Mutating a minibinder against a DUF2911 domain-containing protein

The target is a DUF2911 domain-containing protein from Bacteroidota.

Target sequence: MKKNIFLALLMMVIAFGANAQKFRGLDKSPRDIAYFPDHFAHDRKDGEKALVKVSYSRPFLNGREIFGKKEPYGKVWRLGADESTEIKFYEDATFGGKKVKAGTYSMFTIPNEKEWTIILSTDVDYWGAFKYKEANDVLRIVAYVNKVETPIENFSIVFEKGASDRQAKMHIGWDKTTVLIPISF

Starting binder, 69 residues: GKLSRAQKEAYQAELEALRRAGDLAAFRRVLLQMVAEDGYNADLVHEDDIENAFGSADTFDRFMRSMMR

Computed backbone of the complex, before any changes:
Amino acid sequence: MKKNIFLALLMMVIAFGANAQKFRGLDKSPRDIAYFPDHFAHDRKDGEKALVKVSYSRPFLNGREIFGKKEPYGKVWRLGADESTEIKFYEDATFGGKKVKAGTYSMFTIPNEKEWTIILSTDVDYWGAFKYKEANDVLRIVAYVNKVETPIENFSIVFEKGASDRQAKMHIGWDKTTVLIPISF
Amino acid sequence: GKLSRAQKEAYQAELEALRRAGDLAAFRRVLLQMVAEDGYNADLVHEDDIENAFGSADTFDRFMRSMMR
């Protein structure tokens, strides 16, 4: 092959490869969103407003034992995997009996055998928990552990309507552990 | 953190090689060492952080970009 033809083909291969867009594969812990009211994003009524949204990654159990094992008791955990778990209050709220201003917060926990400390922090857009600083906490509340018989395969957060349209029960579950946090507006 | 950019880039190269070699135990040890030496709390690096970064080049890149900030 002539030298000029070889160089032209090499430049074409390099240029073609440089223009190819690389798209990421799926995350191993899928990102998910929960709303209160649950239907808000898909079936809102005229004039209806969102009250709270949580964005989080959903690691799998994968045959592991989690709390007290892979997630040690007494250590801060990001309530998910990868990027921070974030909760947005569209209005001022009472979260687990404590007042919180409208806005977006990172949510962490310190799991223990019978209770979790739930932490809201102003430091958002984190990855993991290793940069966590207590100085950024806006509140801490206690949520009591409830055990279930059938393991919950993916870490899950869901909202259940409480006594009114302005009261929510936030359920957090993984493995055989659940906690519940009441929220009111 | 406490580590220079050159030190973090050296860790990134070492971790990438360990990931490609399939050596999870060494990957975990070196990753935790980097986090601690950079002045952060290695005790708050959880197994899912390690396993997700080990098993996915995209997640590893995002973890390292977080460390570079």
């Amino acid at each position: 092959m002539k030298k000029n033809i070889f160089l032209a083909l090499l430049m074409m291969v390099i240029a073609f490869g440089a223009n190819a867009q690389k798209f990421r594969g799926l995350d191993k812990s899928p990102r998910d969103i929960a709303y209160f009211p649950d239907h808000f994003a898909h079936d809102r009524k005229d004039g209806e407003k969102a009250l709270v949204k949580v964005s989080y990654s959903r690691p799998f159990l994968n045959g592991r034992e989690i709390f007290g094992k892979k997630e040690p008791y007494g250590k801060v955990w990001r309530l998910g995997a990868d990027e921070s778990t974030e909760i947005k209050f569209y209005e001022d709220a009472t979260f687990g009996g404590k007042k919180v201003k409208a806005g977006t917060y990172s949510m962490f926990t310190i799991p223990n055998e019978k209770e979790w400390t739930i932490i809201l922090s102003t430091d958002v857009d984190y990855w993991g928990a290793f940069k966590y600083k207590e100085a950024n906490d806006v509140l801490r509340i206690v949520a009591y552990v409830n055990k279930v018989e059938t393991p919950i395969e993916n870490f899950s957060i869901v909202f259940e309507k409480g006594a009114s349209d302005r009261q929510a029960k936030m359920h957090i579950g993984w493995d055989k552990t659940t906690v519940l946090i009441p929220i009111s507006f | 953190g406490k580590l220079s950019r050159a030190q973090k880039e050296a860790y990134q190269a070492e971790l990438e090689a360990l990931r490609r070699a399939g050596d999870l135990a060494a990957f975990r040890r070196v990753l935790l060492q980097m986090v601690a030496e950079d002045g952060y709390n290695a005790d708050l690096v959880h197994e899912d952080d390690i396993e997700n970064a080990f098993g996915s080049a995209d997640t590893f890149d995002r973890f390292m970009r977080s460390m570079m900030r």

Every structure here is computed, and the effect of each mutation is inferred from those predictions rather than measured.

1. How does the binder with D to S at position 58 compare in predicted affinity with the starting design, our first baseline? It matches it closely. In the binder's fourth helix, D58 rests against target R24 and hydrogen-bonds to the backbone of target G25. Serine keeps only the R24 contact, but binder D61 gains a salt bridge to R24, which may compensate. The baseline stays.

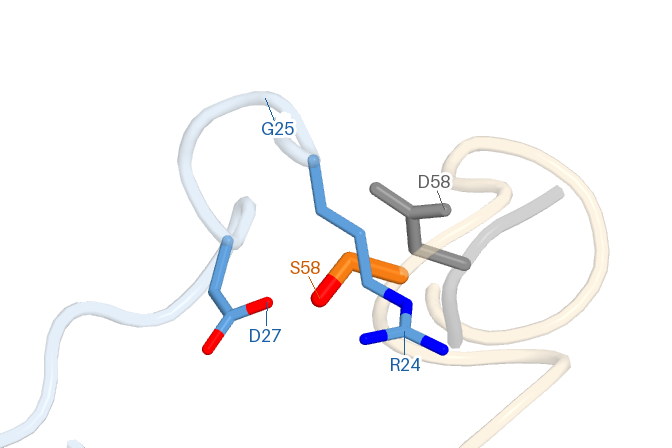
D to S at position 58 beside target R24, G25 and D27, with the old side chain gray, the new one orange and target residues blue. Here and below, any dashes link polar atoms that lie close in one sampled model; the discussion ignores those that don't recur across predictions.

2. Does S to D at position 66 weaken the modelled interaction? No, it tightens. In the fourth helix, serine lies against target W127 and makes a backbone hydrogen bond with target K131. Aspartate keeps these and adds a salt bridge to K131, while binder R69 gains contacts with target D125 and Y126. Pairing with the lysine's charge probably helps. This mutant becomes the baseline.

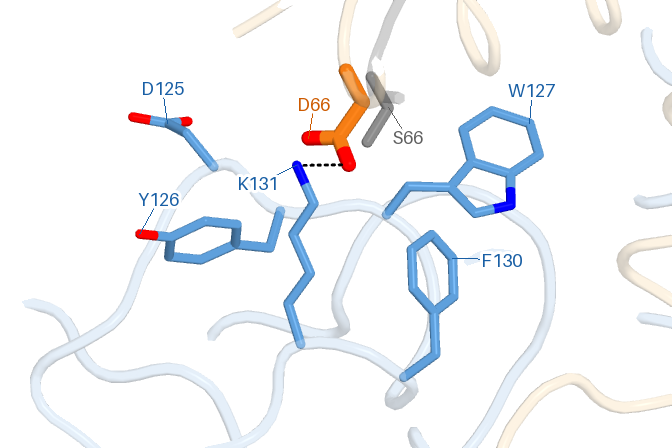
S to D at position 66, with target Y126, W127 and K131.

3. Is T to S at position 59 predicted to give a better, worse or equivalent binder? A worse one. Threonine, in the fourth helix, sits against target W127, whereas serine makes no lasting contact. Binder N52 also loses its hydrogen bond to target S29. Threonine's extra methyl group probably helps it reach the tryptophan. T59 stays.

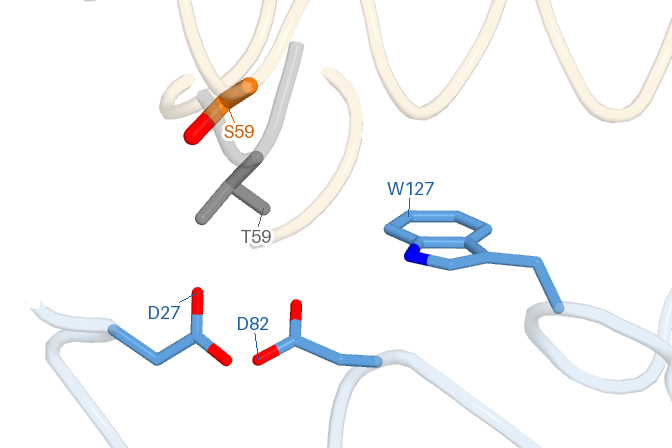
T to S at position 59, with target D27, D82 and W127.

4. Is D to P at position 43 predicted to strengthen or weaken binding? To weaken it greatly. The binder's loop residue D43 only grazes target K75, yet the proline mutant cannot be placed reliably on the target. So faint a contact hardly explains this. Proline restricts the backbone and lacks an amide hydrogen, so it may distort a loop that carries several interface residues. The mutation is dropped.

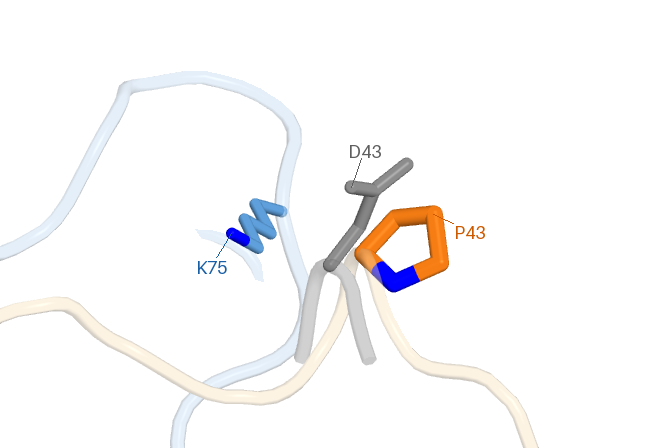
D to P at position 43, with target K75.

5. What is the computed effect of E to I at position 51 together with R to F at position 62? Unfavourable: predicted binding suffers. Position 51, in the third helix, only brushes target R64 with either side chain. In the fourth helix, R62 forms salt bridges with target D27 and E83, which phenylalanine exchanges for contact with target R24. Leaving those acids unpaired is a plausible cost, but neither mutation is tested alone. Neither is kept.

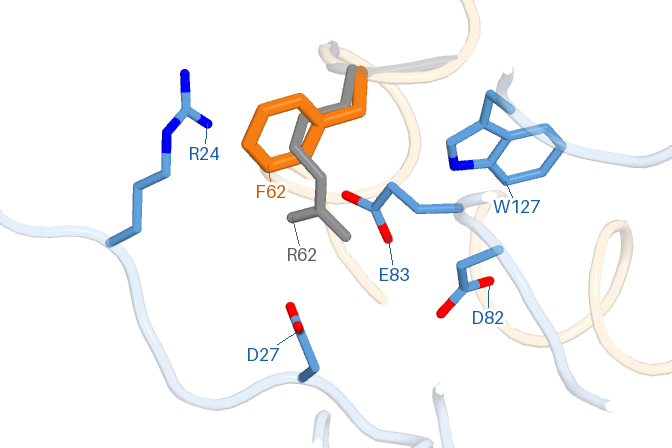
R to F at position 62, with target R24, D27 and E83.

6. How does the mutant with N to I at position 52 compare with the baseline in expected affinity? It falls short. From the third helix, asparagine hydrogen-bonds to target S29 and D82. Isoleucine cannot, and only skims target D82 and W127. Binder H46 also loses contacts with target V76 and W77, though it gains one with K70. This spot seems to suit a polar side chain, and N52 remains.

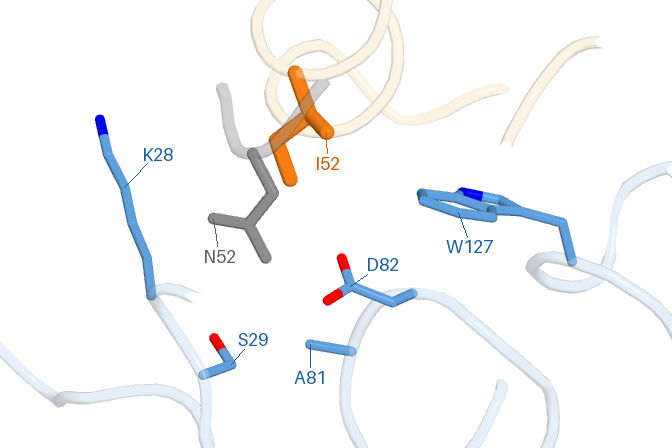
N to I at position 52, with target S29, D82 and W127.

7. Does R to L at position 69 weaken the predicted interaction? Yes, severely. The binder's terminal arginine hydrogen-bonds to the backbone of target D125 and leans on target Y126. With leucine, no trustworthy arrangement of the complex emerges, so its contacts are unknown. A shorter side chain without hydrogen-bond donors may fail to secure this end of the binder. R69 is retained.

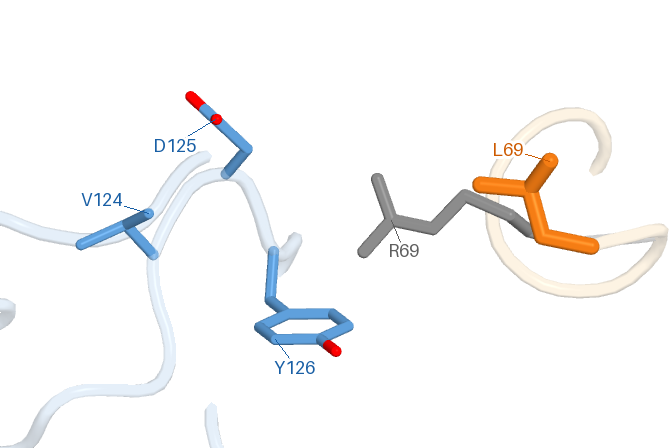
R to L at position 69, with target V124, D125 and Y126.

8. Does D to E at position 66 make a better, worse or equivalent binder in the prediction? A better one. Glutamate preserves aspartate's contact with target W127 and its salt bridge and backbone hydrogen bond with target K131. It also lies against target Y126, F130 and K131 and hydrogen-bonds to the W127 backbone. The extra methylene apparently lets the same charge settle further into this aromatic loop. This mutant is the new baseline.

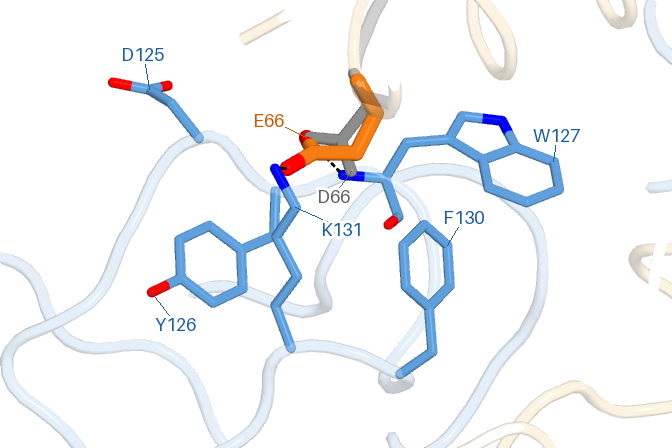
D to E at position 66, with target Y126, W127, F130 and K131.

9. Is H to D at position 46 expected to strengthen or weaken binding? Neither; predicted binding stays about the same. In the loop before the third helix, histidine hydrogen-bonds to target E71 and rests on target W77. Aspartate forms a salt bridge with target K70, hydrogen-bonds to W77 and touches target R78, but brings its negative charge near E71. The gains and losses may cancel. The baseline keeps H46.

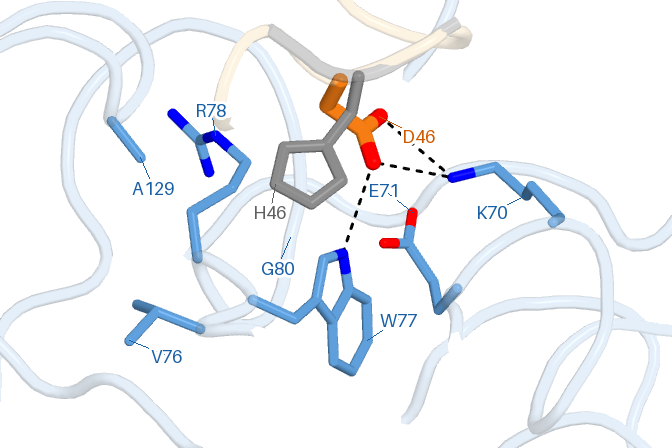
H to D at position 46, with target K70, E71, W77 and R78.

10. What effect does T to S at position 59 have now that the binder carries E66? An unfavourable one: modelled binding declines. Contact with target W127 again disappears, and binder D49 loses a hydrogen bond to the backbone of target D82. Seeing this on a different baseline supports the inference that threonine's methyl group matters. T59 stays.

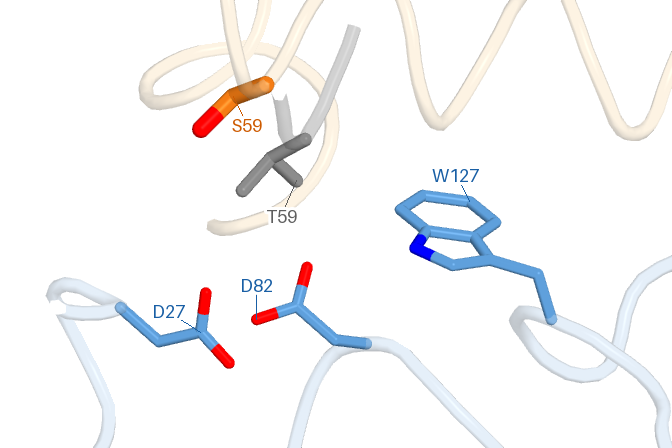
T to S at position 59 in the E66 binder, with target D27, D82 and W127.

11. How does the mutant with D to S at position 43 compare with the baseline in computed affinity? The two are close. In this baseline, D43 makes a backbone hydrogen bond with target K75, while serine only grazes that lysine. Neither this bond nor the charge seems essential, which points to backbone shape as the trouble with proline. The baseline is unchanged.

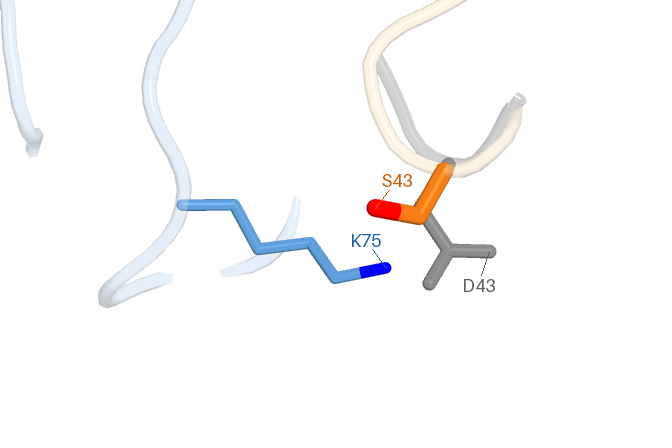
D to S at position 43, with target K75.

12. Does D to E at position 48 weaken the modelled interaction? Yes, by a wide margin. In the third helix, either acid forms a salt bridge with target R64 and sits near target E71. Glutamate, however, loses contact with target P59, and hydrogen bonds from binder D49 to target D82 and binder N52 to target S29 vanish. The longer side chain may displace the helix, though these changes only partly explain so large a drop. D48 is kept.

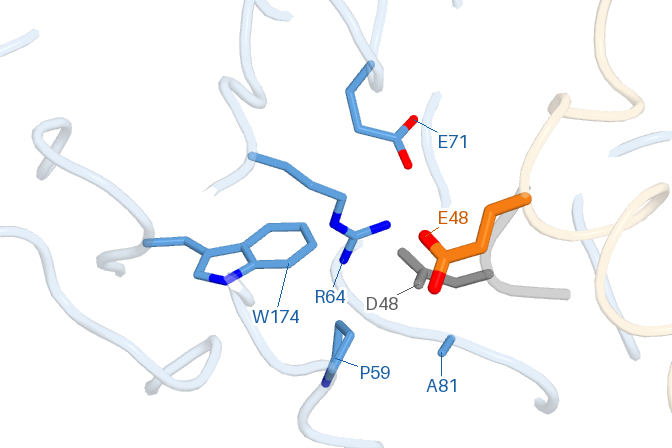
D to E at position 48, with target P59, R64 and E71.

13. Is the binder with D to E at position 58 predicted to be better, worse or equivalent? Worse. Here aspartate lies against target R24 and forms a salt bridge with it. Glutamate loses that pairing but remains near the like charge of target D27. Since serine was tolerated and stayed against R24, short length may matter more than charge. D58 remains.

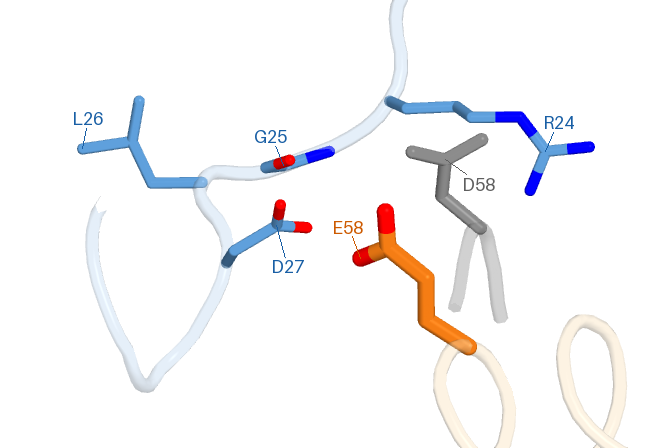
D to E at position 58, with target R24, G25 and D27.

14. Is N to L at position 52 predicted to strengthen or weaken binding? To weaken it. Leucine gives up asparagine's hydrogen bonds to target S29 and D82 and makes only glancing contact with target K28. As with isoleucine, a hydrocarbon side chain seems a poor substitute beside these polar groups. The mutation is discarded.

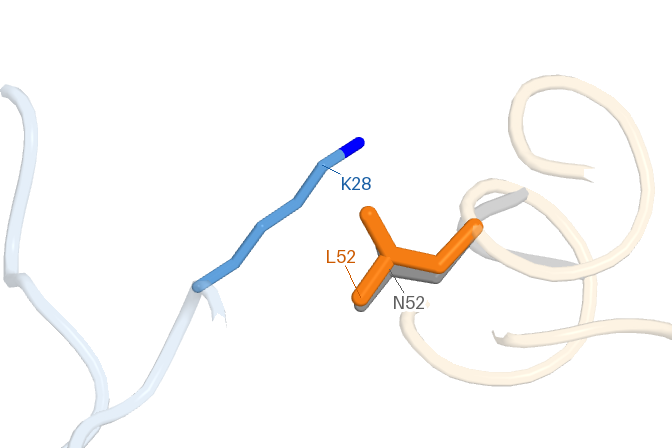
N to L at position 52, with target K28 and the old binder laid onto the new pose.

15. What is the computed effect of K to L at position 2 combined with H to D at position 46? Favourable: predicted binding improves. Position 2, in the binder's opening loop, has no persistent target contact before or after. D46 trades histidine's contacts with target E71 and W77 for salt bridges to target K70 and R78, while binder N41 gains hydrogen bonds to the backbones of target F130 and Y132. D46 alone was neutral, so L2 or the combination seems to matter, but the contacts do not show how L2 would act. Both mutations enter the baseline.

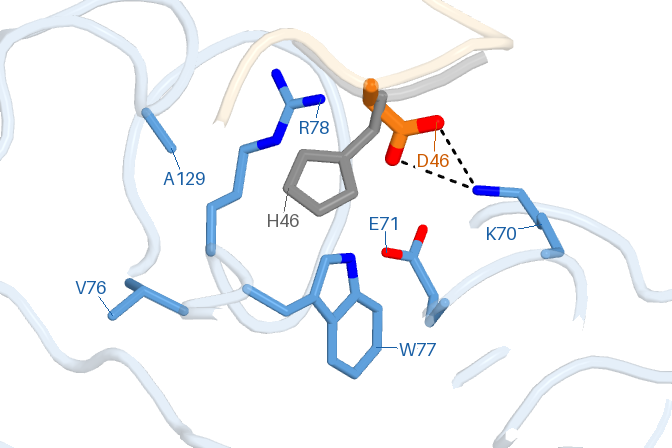
H to D at position 46 in the double mutant, with target K70, E71, W77 and R78.

16. How does the mutant with D to E at position 49 compare with the baseline in predicted affinity? It falls far short. In the third helix, either acid forms a salt bridge with target R78 and rests against target W127. Nearby, binder D46 and D48 lose contacts with target K70, and binder E66 loses target Y126. The extra length may shift the binder, but the contacts do not fully explain the size of the loss. D49 stays.

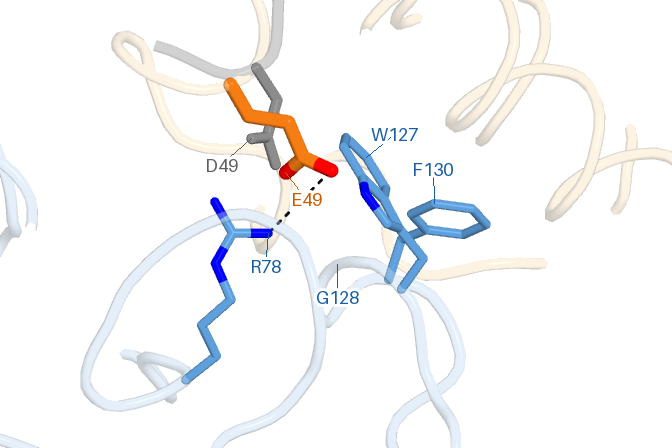
D to E at position 49, with target R78, W127 and F130.

The best design is mutant 15. Relative to the start, it carries K to L at position 2, H to D at position 46 and S to E at position 66. It is predicted to bind far better, with a confidently modelled interface.

Final sequence: GLLSRAQKEAYQAELEALRRAGDLAAFRRVLLQMVAEDGYNADLVDEDDIENAFGSADTFDRFMREMMR

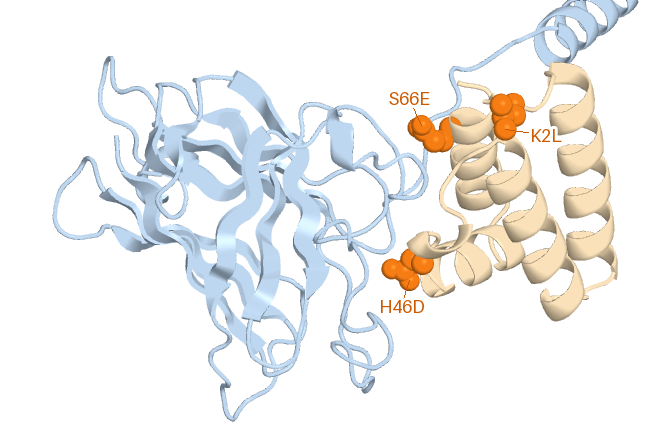
The final complex, with the target pale blue, the binder pale orange and side chains that differ from the start as orange spheres.

The predictions favor a binder that covers the target's aromatic loop and pairs with the surrounding charges. Binder T59 and F63 meet target W127, while binder V35, Y40, V45, F63 and M67 surround target F130, and binder N41 and L44 hold the same loop. Of these, only position 59 was varied, and threonine is preferred to serine. Position 66 favors an acid, especially glutamate, for target K131, and position 69 favors arginine for target D125 and Y126.

Short acids at binder positions 48 and 49 suit target R64, K70 and R78. Aspartate at 46 joins them, though its predicted benefit appears only alongside L2. Arginine at 62 complements target D27 and E83. Asparagine is preferred at 52, although its hydrogen bonds do not persist in the final model. Serine is tolerated at 43 and 58.

The predictions argue against proline at 43, leucine at 69, isoleucine or leucine at 52, and glutamate at 48, 49 or 58. Matching charge is not enough: the same added methylene that is favored at 66 is disfavored at those three aspartates.